The target was a lipocalin-like domain-containing protein from Prevotellaceae, possibly a single domain of it: MVCCSVNAQTATETFNFPKMTDIPTGAWTINQKLDGVSIVRKKSNLTMTFATADGKKAPEYAIDANNKGVDVQAACLLPGNTLTISTEKKNIVSVQFYYLSKSKAAIGKNYQITPEGTYPGEKAYTYIWTGKTQKFELKNLTNKAGIEIHKIVVTYEDAE

The starting design was an 88-residue helical minibinder: SIEEDLEFLMDELRQAKRQVIKAKSIEDLEYIRIDTKVMRGYAEDELEEEPEPYKRRIRRILRRAERLLKMIEKKLKRFREENGEEEQ

Here is the predicted structure of the unmutated complex.
């Protein structure tokens, strides 16, 4: 009886890139390259890692203007770059990306997410993957455009 | 669809307002401010692109975003005056 009541619980972890210049240890600097850079969250057991992967240029932390001239710090995945979210103790059940603008969003077939999941539909400024995995990867398959992400919200649960 | 996009923006703004009310730090408020400005930008794009009657709904979203930004600025001013040297 007791063991069955525990399996329904989920929690969220928010990765807020505008605040990365303000963290007390390992703060990011504007225009910093992100190749091999990780964000570790102990409570959620989530690690987010950026990689150049197949790209010609490393992912970077940059300020860019949205469509109305509002400067926002963002993680930028250039062509061929990857962003990975992993855990050893939890299951990732949802990943929601918040993009800087429509032109900087991962929409359509120009991006690869591993593993395949369920998508509730494309929106101009956010993208939500749902599924169940311990390792999630987004890869920018475009030839020219960057993805600029200012926030990622990960929903996770205890592994069964 | 435009209906789903507008519903999303309203939901996000309602959530952001709850976060502003609960916020206990300058850093939290600065993040919410950036998020709200981005959502305002999305609504401004929709206002330029969509016909009536959607424009009326979009203007309502914009007014809500502007009020939230004013609320954020007032709260930031208070926190900086009370406790600019202290961190949470």
């Amino acid at each position: 009886m007791v063991c069955c009541s525990v399996n329904a619980q989920t929690a969220t972890e928010t990765f807020n890139f505008p605040k990365m210049t303000d963290i007390p240890t390992g703060a990011w600097t504007i225009n910093q390259k992100l190749d091999g850079v990780s964000i570790v969250r102990k409570k959620s057991n989530l690690t987010m890692t950026f990689a150049t992967a197949d790209g010609k240029k490393a992912p970077e932390y940059a300020i860019d203007a949205n469509n109305k001239g509002v400067d926002v710090q963002a993680a930028c995945l250039l062509p061929g770059n990857t962003l990975t979210i992993s855990t050893e103790k939890k299951n990732i059940v949802s990943v929601q990306f918040y993009y800087l603008s429509k032109s900087k969003a991962a929409i359509g077939k120009n991006y690869q997410i591993t593993p395949e999941g369920t998508y509730p539909g494309e929106k101009a400024y956010t993208y939500i993957w749902t599924g169940k995995t311990q390792k999630f990867e987004l890869k920018n398959l475009t030839n020219k455009a960057g993805i600029e992400i200012h926030k990622i919200v990960v929903t996770y649960e205890d592994a069964e | 669809s435009i209906e789903e996009d507008l519903e999303f923006l309203m939901d996000e703004l309602r959530q952001a307002k709850r976060q502003v009310i609960k916020a206990k730090s300058i850093e939290d408020l600065e993040y919410i401010r950036i998020d709200t400005k981005v959502m305002r930008g999305y609504a401004e794009d929709e206002l330029e692109e969509e016909p009536e009657p959607y424009k009326r709904r979009i203007r309502r979203i914009l007014r809500r975003a502007e009020r939230l930004l004013k609320m954020i600025e007032k709260k930031l001013k208070r926190f900086r005056e009370e406790n600019g040297e202290e961190e949470q």

The site combined aromatic and greasy residues, including the target's Tyr98, Leu100, Tyr125 and Val72, with charged ones such as Lys19, Asp22, Lys68, Lys102 and Lys151. The binder's first helix lay against Tyr98 and Tyr125, while its second ran across the rest. All structures here were computed, and every effect on binding is a judgment from a model's rating of the interface, not a measurement.

The first design changed the binder's Leu9 to Phe, Glu12 to Thr, Ile34 to Thr and Glu48 to Met. Leu9 had rested on the target's Tyr125, Glu12 had hydrogen-bonded to Tyr98, Ile34 had packed against Pro18 and Val72, and Glu48 had formed a salt bridge with Lys68. The model predicted severely impaired binding and could not place the binder with confidence. Polar and greasy contacts were disturbed together, so no single mutation can be blamed.

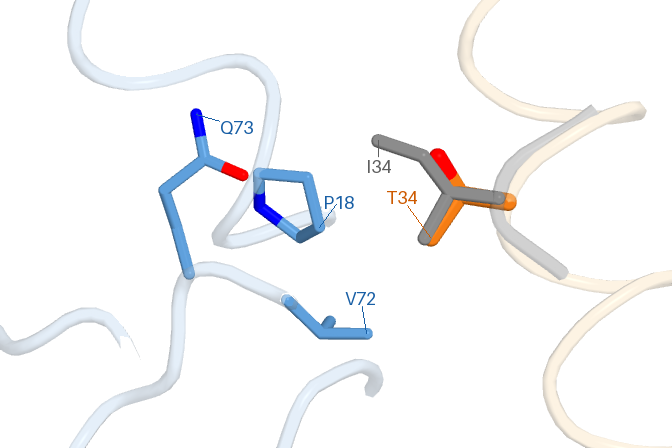
Ile34 to Thr, laid onto the earlier pose near Pro18 and Val72, with the old side chain gray, the new one orange and the target's residues blue. The close-ups each come from a single predicted structure, whose polar contacts are dashed; some don't hold up in repeat predictions, and the text doesn't count them.

The next design took Asp35 to Tyr, Thr36 to Val, Val38 to Ile and Glu48 to Lys. Asp35 and Glu48 had paired with the target's Lys151 and Lys68, Val38 had grazed the area around Leu100, and Thr36 had no lasting contact. If these mutations were made, binding would probably be about the same. Tyr35 settled against His150, and Ile38 against Val72, Leu100 and His150, while Val36 stayed out of contact. The added packing may have offset the lost salt bridges and the like charge that Lys48 brought near Lys68. The starting design remained the running best.

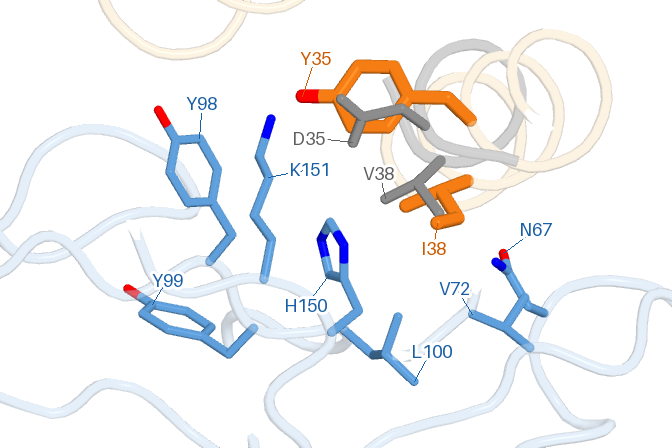
Val38 to Ile and Asp35 to Tyr, with the target's Val72, Leu100, His150 and Lys151.

Tyr31 to Lys replaced a second-helix ring that lay against the target's Lys19. For predicted binding, this was very harmful, and no reliable pose emerged. A ring can cradle the hydrocarbon stem of a lysine, whereas a second lysine offers less surface and a repelling charge, which may explain the loss.

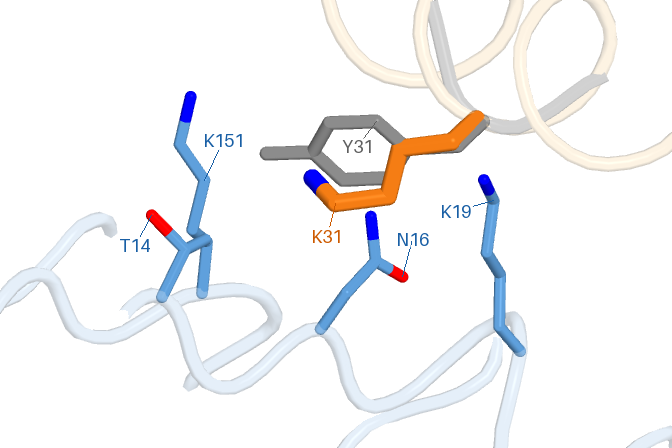
Tyr31 to Lys, laid onto the earlier pose near the target's Asn16, Lys19 and Lys151.

Tyr42 to Gln altered a second-helix residue that packed on the target's Tyr125 and hydrogen-bonded to the backbone of Tyr99 and Tyr125. The computed call was better. Gln42 bonded to the backbone of both Tyr99 and Leu100, still leaned on Tyr125, and bonded to that residue through its own backbone. Nearby, the binder's Val38 now packed on Leu100. A slim amide that can both donate and accept hydrogen bonds probably suited this loop's exposed backbone better than a bulky ring. This design became the running best.

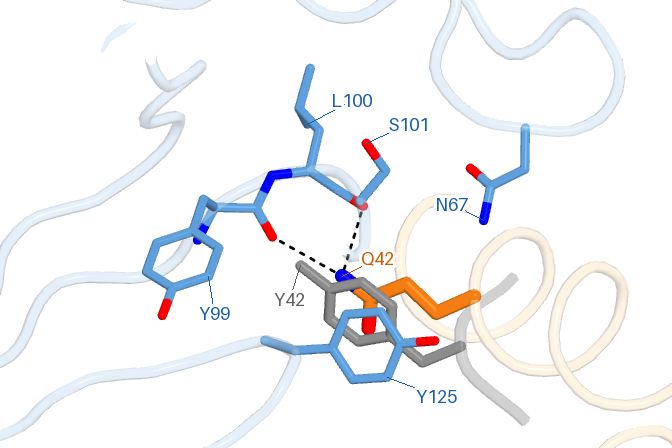
Tyr42 to Gln, with the target's Tyr99, Leu100 and Tyr125.

Arg40 to Val shortened a side chain that had only brushed the target's Val70. The model reported essentially unaltered binding. Val40 made no lasting contact, suggesting that this position contributed little, and the mutation was not kept.

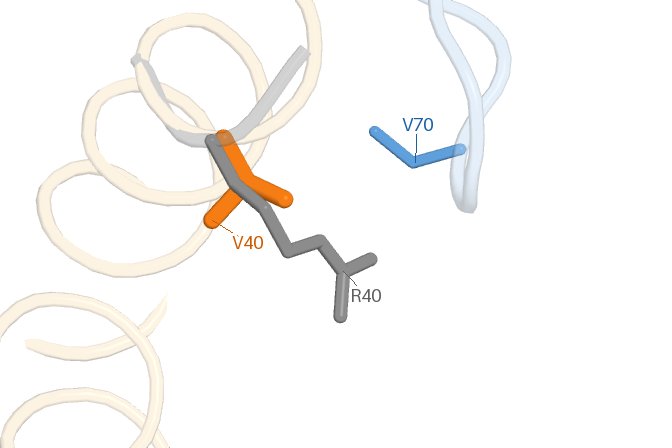
Arg40 to Val, beside the target's Val70.

Asp45 to Arg reversed a charge that, in the running best, lay just within reach of the target's Lys68. With this change, binding would probably be much as before. Arg45 found no steady partner. Presumably there was little to lose here, and the flexible arginine could avoid the lysine. Asp45 stayed.

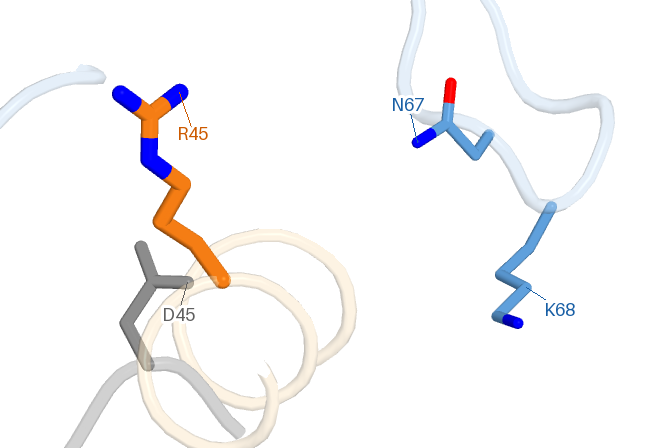
Asp45 to Arg, near the target's Asn67 and Lys68.

Asp5 to Glu lengthened a first-helix residue that sat against the target's Ala124 and hydrogen-bonded to its backbone. For modelled binding, the mutation was highly damaging, leaving the binder without a trustworthy placement. Since the charge was unchanged, reach was the likely problem: one extra carbon could have carried the acid past its backbone partner.

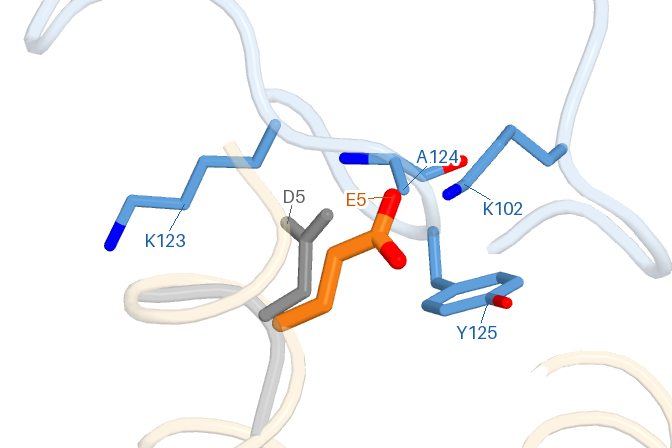
Asp5 to Glu, laid onto the earlier pose near the target's Lys123, Ala124 and Tyr125.

Another design combined Phe8 to Met, Leu9 to Tyr, Glu44 to Leu and Glu46 to Asp. Phe8 had nestled among the target's Tyr98, Tyr125 and Thr126, with Leu9 also on Tyr125. Glu44 had lain against Lys68, and Glu46 had bridged to Lys102 while bonding to and packing on Tyr125. The predicted call was far worse, with no dependable pose. Several mutations reshaped the surface facing Tyr125, a plausible cause, but their effects cannot be separated.

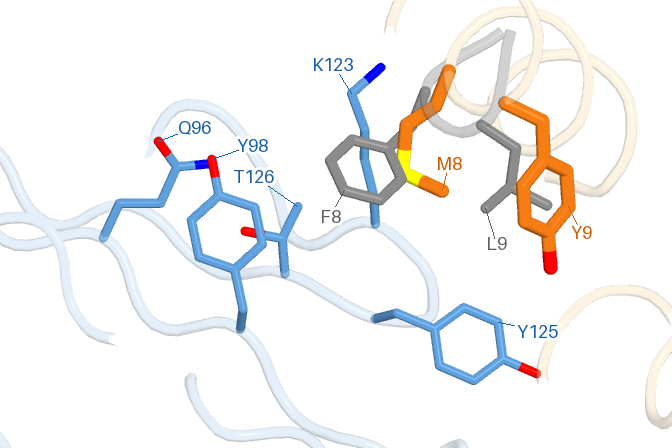
Phe8 to Met and Leu9 to Tyr, with the target's Tyr98, Tyr125 and Thr126.

Next came Ser25 to Thr, Glu27 to Thr, Met39 to Thr and Glu46 to Leu. Of the old residues, only Glu46 had steady partners, the target's Lys102 and Tyr125. The model predicted improved binding. Leu46 gave up the salt bridge and hydrogen bond but kept the packing on Tyr125, and the threonines stayed out of contact. Elsewhere, the binder's Tyr31 gained a hydrogen bond to Asp22 and its Asp45 a salt bridge to Lys68, while Leu9 and Ile34 lost packing. Leucine may be the more comfortable neighbor for an aromatic ring, though the threonines could have helped by adjusting the fold. All four mutations went into the new running best.

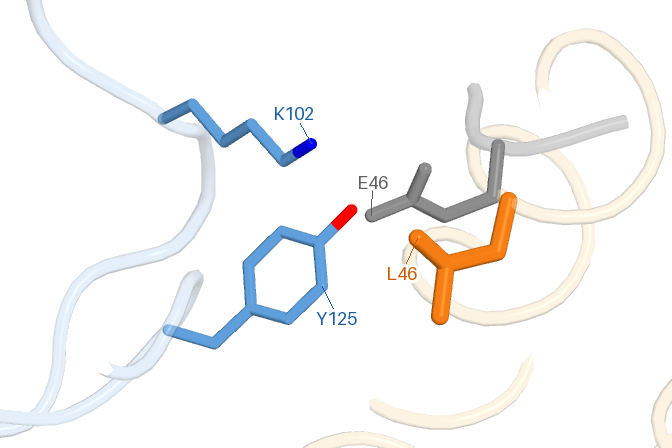
Glu46 to Leu, with the target's Lys102 and Tyr125.

Tyr31 to Phe removed the hydroxyl from a residue that now both rested on the target's Lys19 and bonded to Asp22. If this mutation were made, binding would probably be compromised. Phe31 packed against Pro18 and Lys19 but could not make the hydrogen bond. Set beside the larger drop with lysine, this suggests that the ring did much of the work and the hydroxyl added to it.

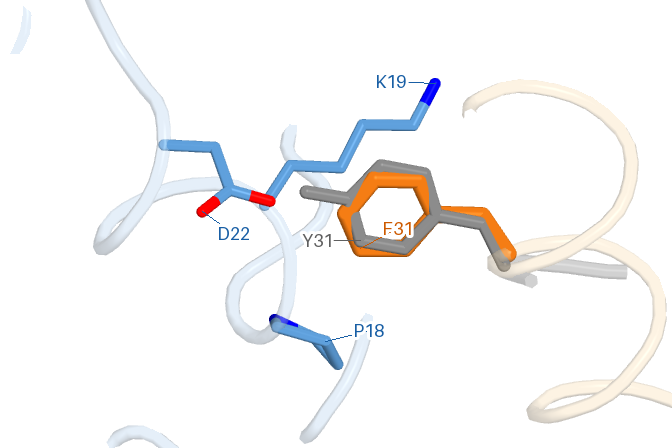
Tyr31 to Phe, with the target's Pro18, Lys19 and Asp22.

Gln42 to Met put a nonpolar side chain of similar size in place of the amide bonded to the backbone of the target's Tyr99 and Leu100. For predicted binding, it was very harmful. Met42 still packed on Tyr125, but the hydrogen bonds were gone, and fresh packing elsewhere did not compensate. Tyrosine and glutamine could both bond to this backbone, so leaving it without a partner was the likely cost.

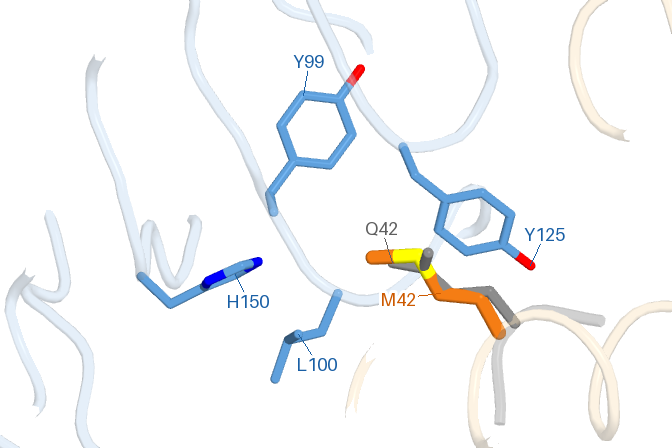
Gln42 to Met, with the target's Tyr99, Leu100 and Tyr125.

A further design joined Glu4 to Val, Lys37 to Met and Gly41 to Trp with Gln42 to Met. Glu4 had skimmed the target's loop around Glu122, Lys37 had grazed Val70, and Gly41 had lightly touched Asn66, Lys68 and Val70. Gln42 had held the backbone of Tyr99 and Leu100. The computed call was much worse, and the binder found no convincing position. Met42 had already been costly alone, and a tryptophan in a glycine's space may have added crowding.

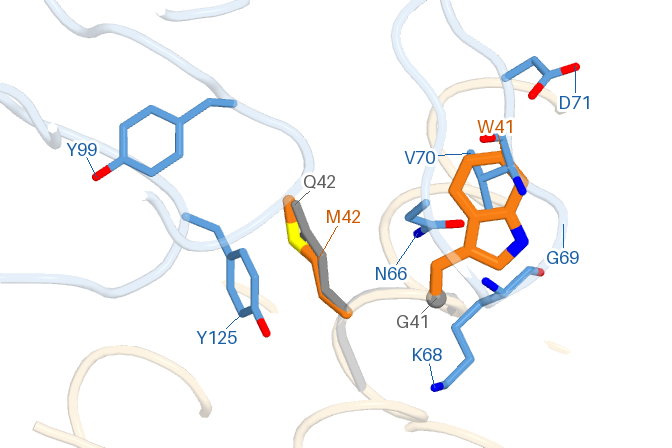
Gly41 to Trp and Gln42 to Met, laid onto the earlier pose near the target's Asn66, Lys68, Val70, Tyr99 and Tyr125.

Asp35 to Asn kept the shape but removed the charge of the residue paired with the target's Lys151. The model returned impaired binding. Asn35 made only glancing contact with His150 and Lys151, which points to the lost salt bridge. Tyrosine had been tolerated here earlier, but it brought packing on His150 and came with other mutations.

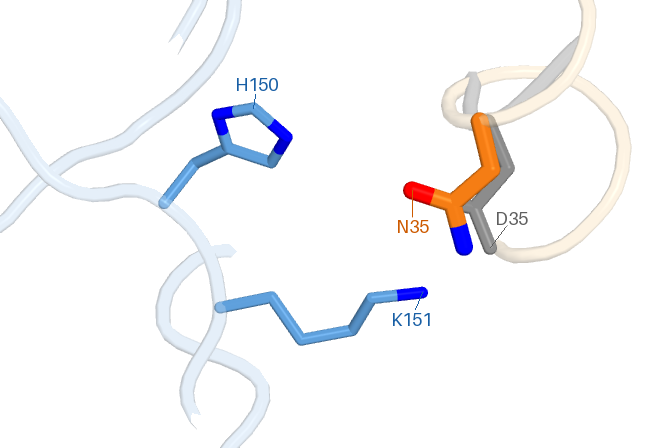
Asp35 to Asn, with the target's His150 and Lys151.

Val38 to Phe was then tried with Asp45 to Ala, Leu46 to Glu and Glu48 to Ala. Val38 had packed on the target's Leu100 and Leu46 on Tyr125, while Asp45 and Glu48 had both bridged to Lys68. With these mutations, binding would probably be badly compromised, and the model settled on no credible pose. Phenylalanine may have been too large for a space that accepted valine and isoleucine, but Lys68 also lost its salt bridges, so the cause is uncertain.

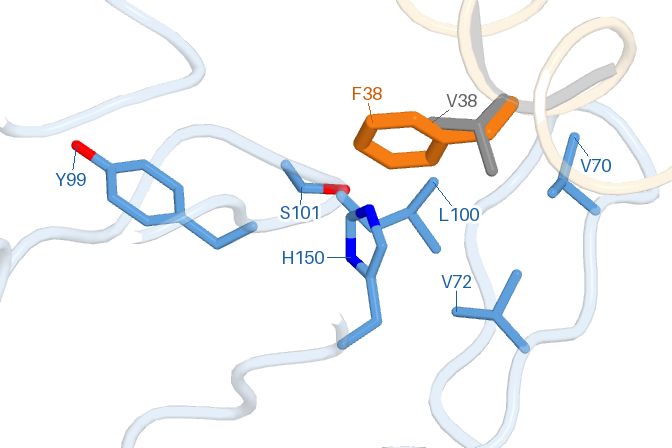
Val38 to Phe, laid onto the earlier pose near the target's Val72, Leu100 and His150.

Phe8 to Tyr added a hydroxyl to the ring lying among the target's Tyr98, Tyr125 and Thr126. For modelled binding, this was severely harmful. Tyr8 kept Tyr125 and Thr126 but came away from Tyr98, and the binder's Glu12 lost its hydrogen bond and packing with Tyr98 too. The hydroxyl probably did not fit, nudging the first helix off that residue.

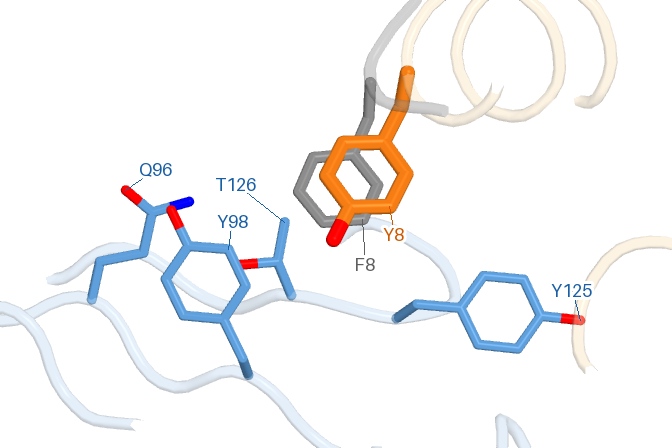
Phe8 to Tyr, with the target's Tyr98, Tyr125 and Thr126.

Phe8 to Glu came together with Thr25 to Ser, Ile34 to Arg and Pro53 to Lys. Phe8 had occupied that same aromatic patch, Ile34 had only grazed the target's Val72, and neither Thr25 in the loop nor Pro53 in the third helix had a steady contact. The predicted call was far worse, with no reliable placement. Trading the ring for a charge is a natural suspect, given the tyrosine result, though the other mutations may have contributed.

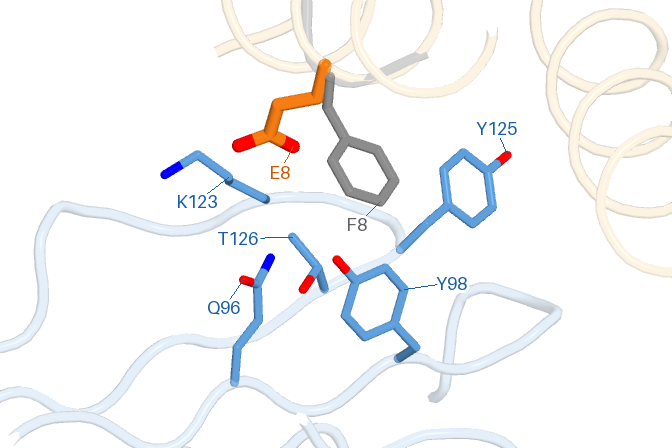
Phe8 to Glu, laid onto the earlier pose near the target's Tyr98, Tyr125 and Thr126.

The best design overall carried Tyr42 to Gln together with Ser25 to Thr, Glu27 to Thr, Met39 to Thr and Glu46 to Leu. It was predicted to bind far better than the start, with a confidently modelled interface. Its sequence was: SIEEDLEFLMDELRQAKRQVIKAKTITDLEYIRIDTKVTRGQAEDLLEEEPEPYKRRIRRILRRAERLLKMIEKKLKRFREENGEEEQ

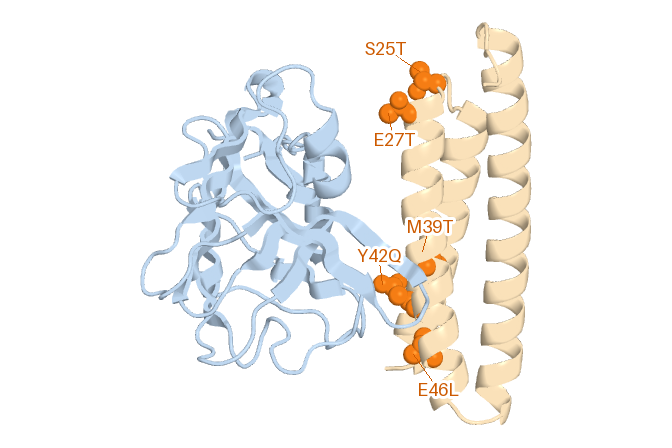
The whole final complex, with the target pale blue, the binder pale orange and the side chains that differ from the start as orange spheres.

Against this target, the predictions favor closely fitted side chains. On the binder's first helix, they favor a short Asp5 for the backbone of the target's Ala124 and a plain Phe8 among Tyr98, Tyr125 and Thr126, with Glu12 bonding to Tyr98. On the second, they favor Gln42 for the backbone of Tyr99 and Leu100, Tyr31 for Lys19 and Asp22, and Asp35 for Lys151. Modest greasy residues at binder positions 38 and 46 covered Leu100 and Tyr125, and acids at 45, 48 and 49 met Lys68 and Lys102, although the evidence for each is less direct, and positions 40 and 45 tolerated substitution.

The predictions argue against lengthening Asp5, adding a hydroxyl to Phe8, taking the ring or hydroxyl from Tyr31, neutralizing Asp35 with nothing in return, or making position 42 nonpolar. Large rings at 38 and 41 also deserve caution, though they were tried only alongside other mutations.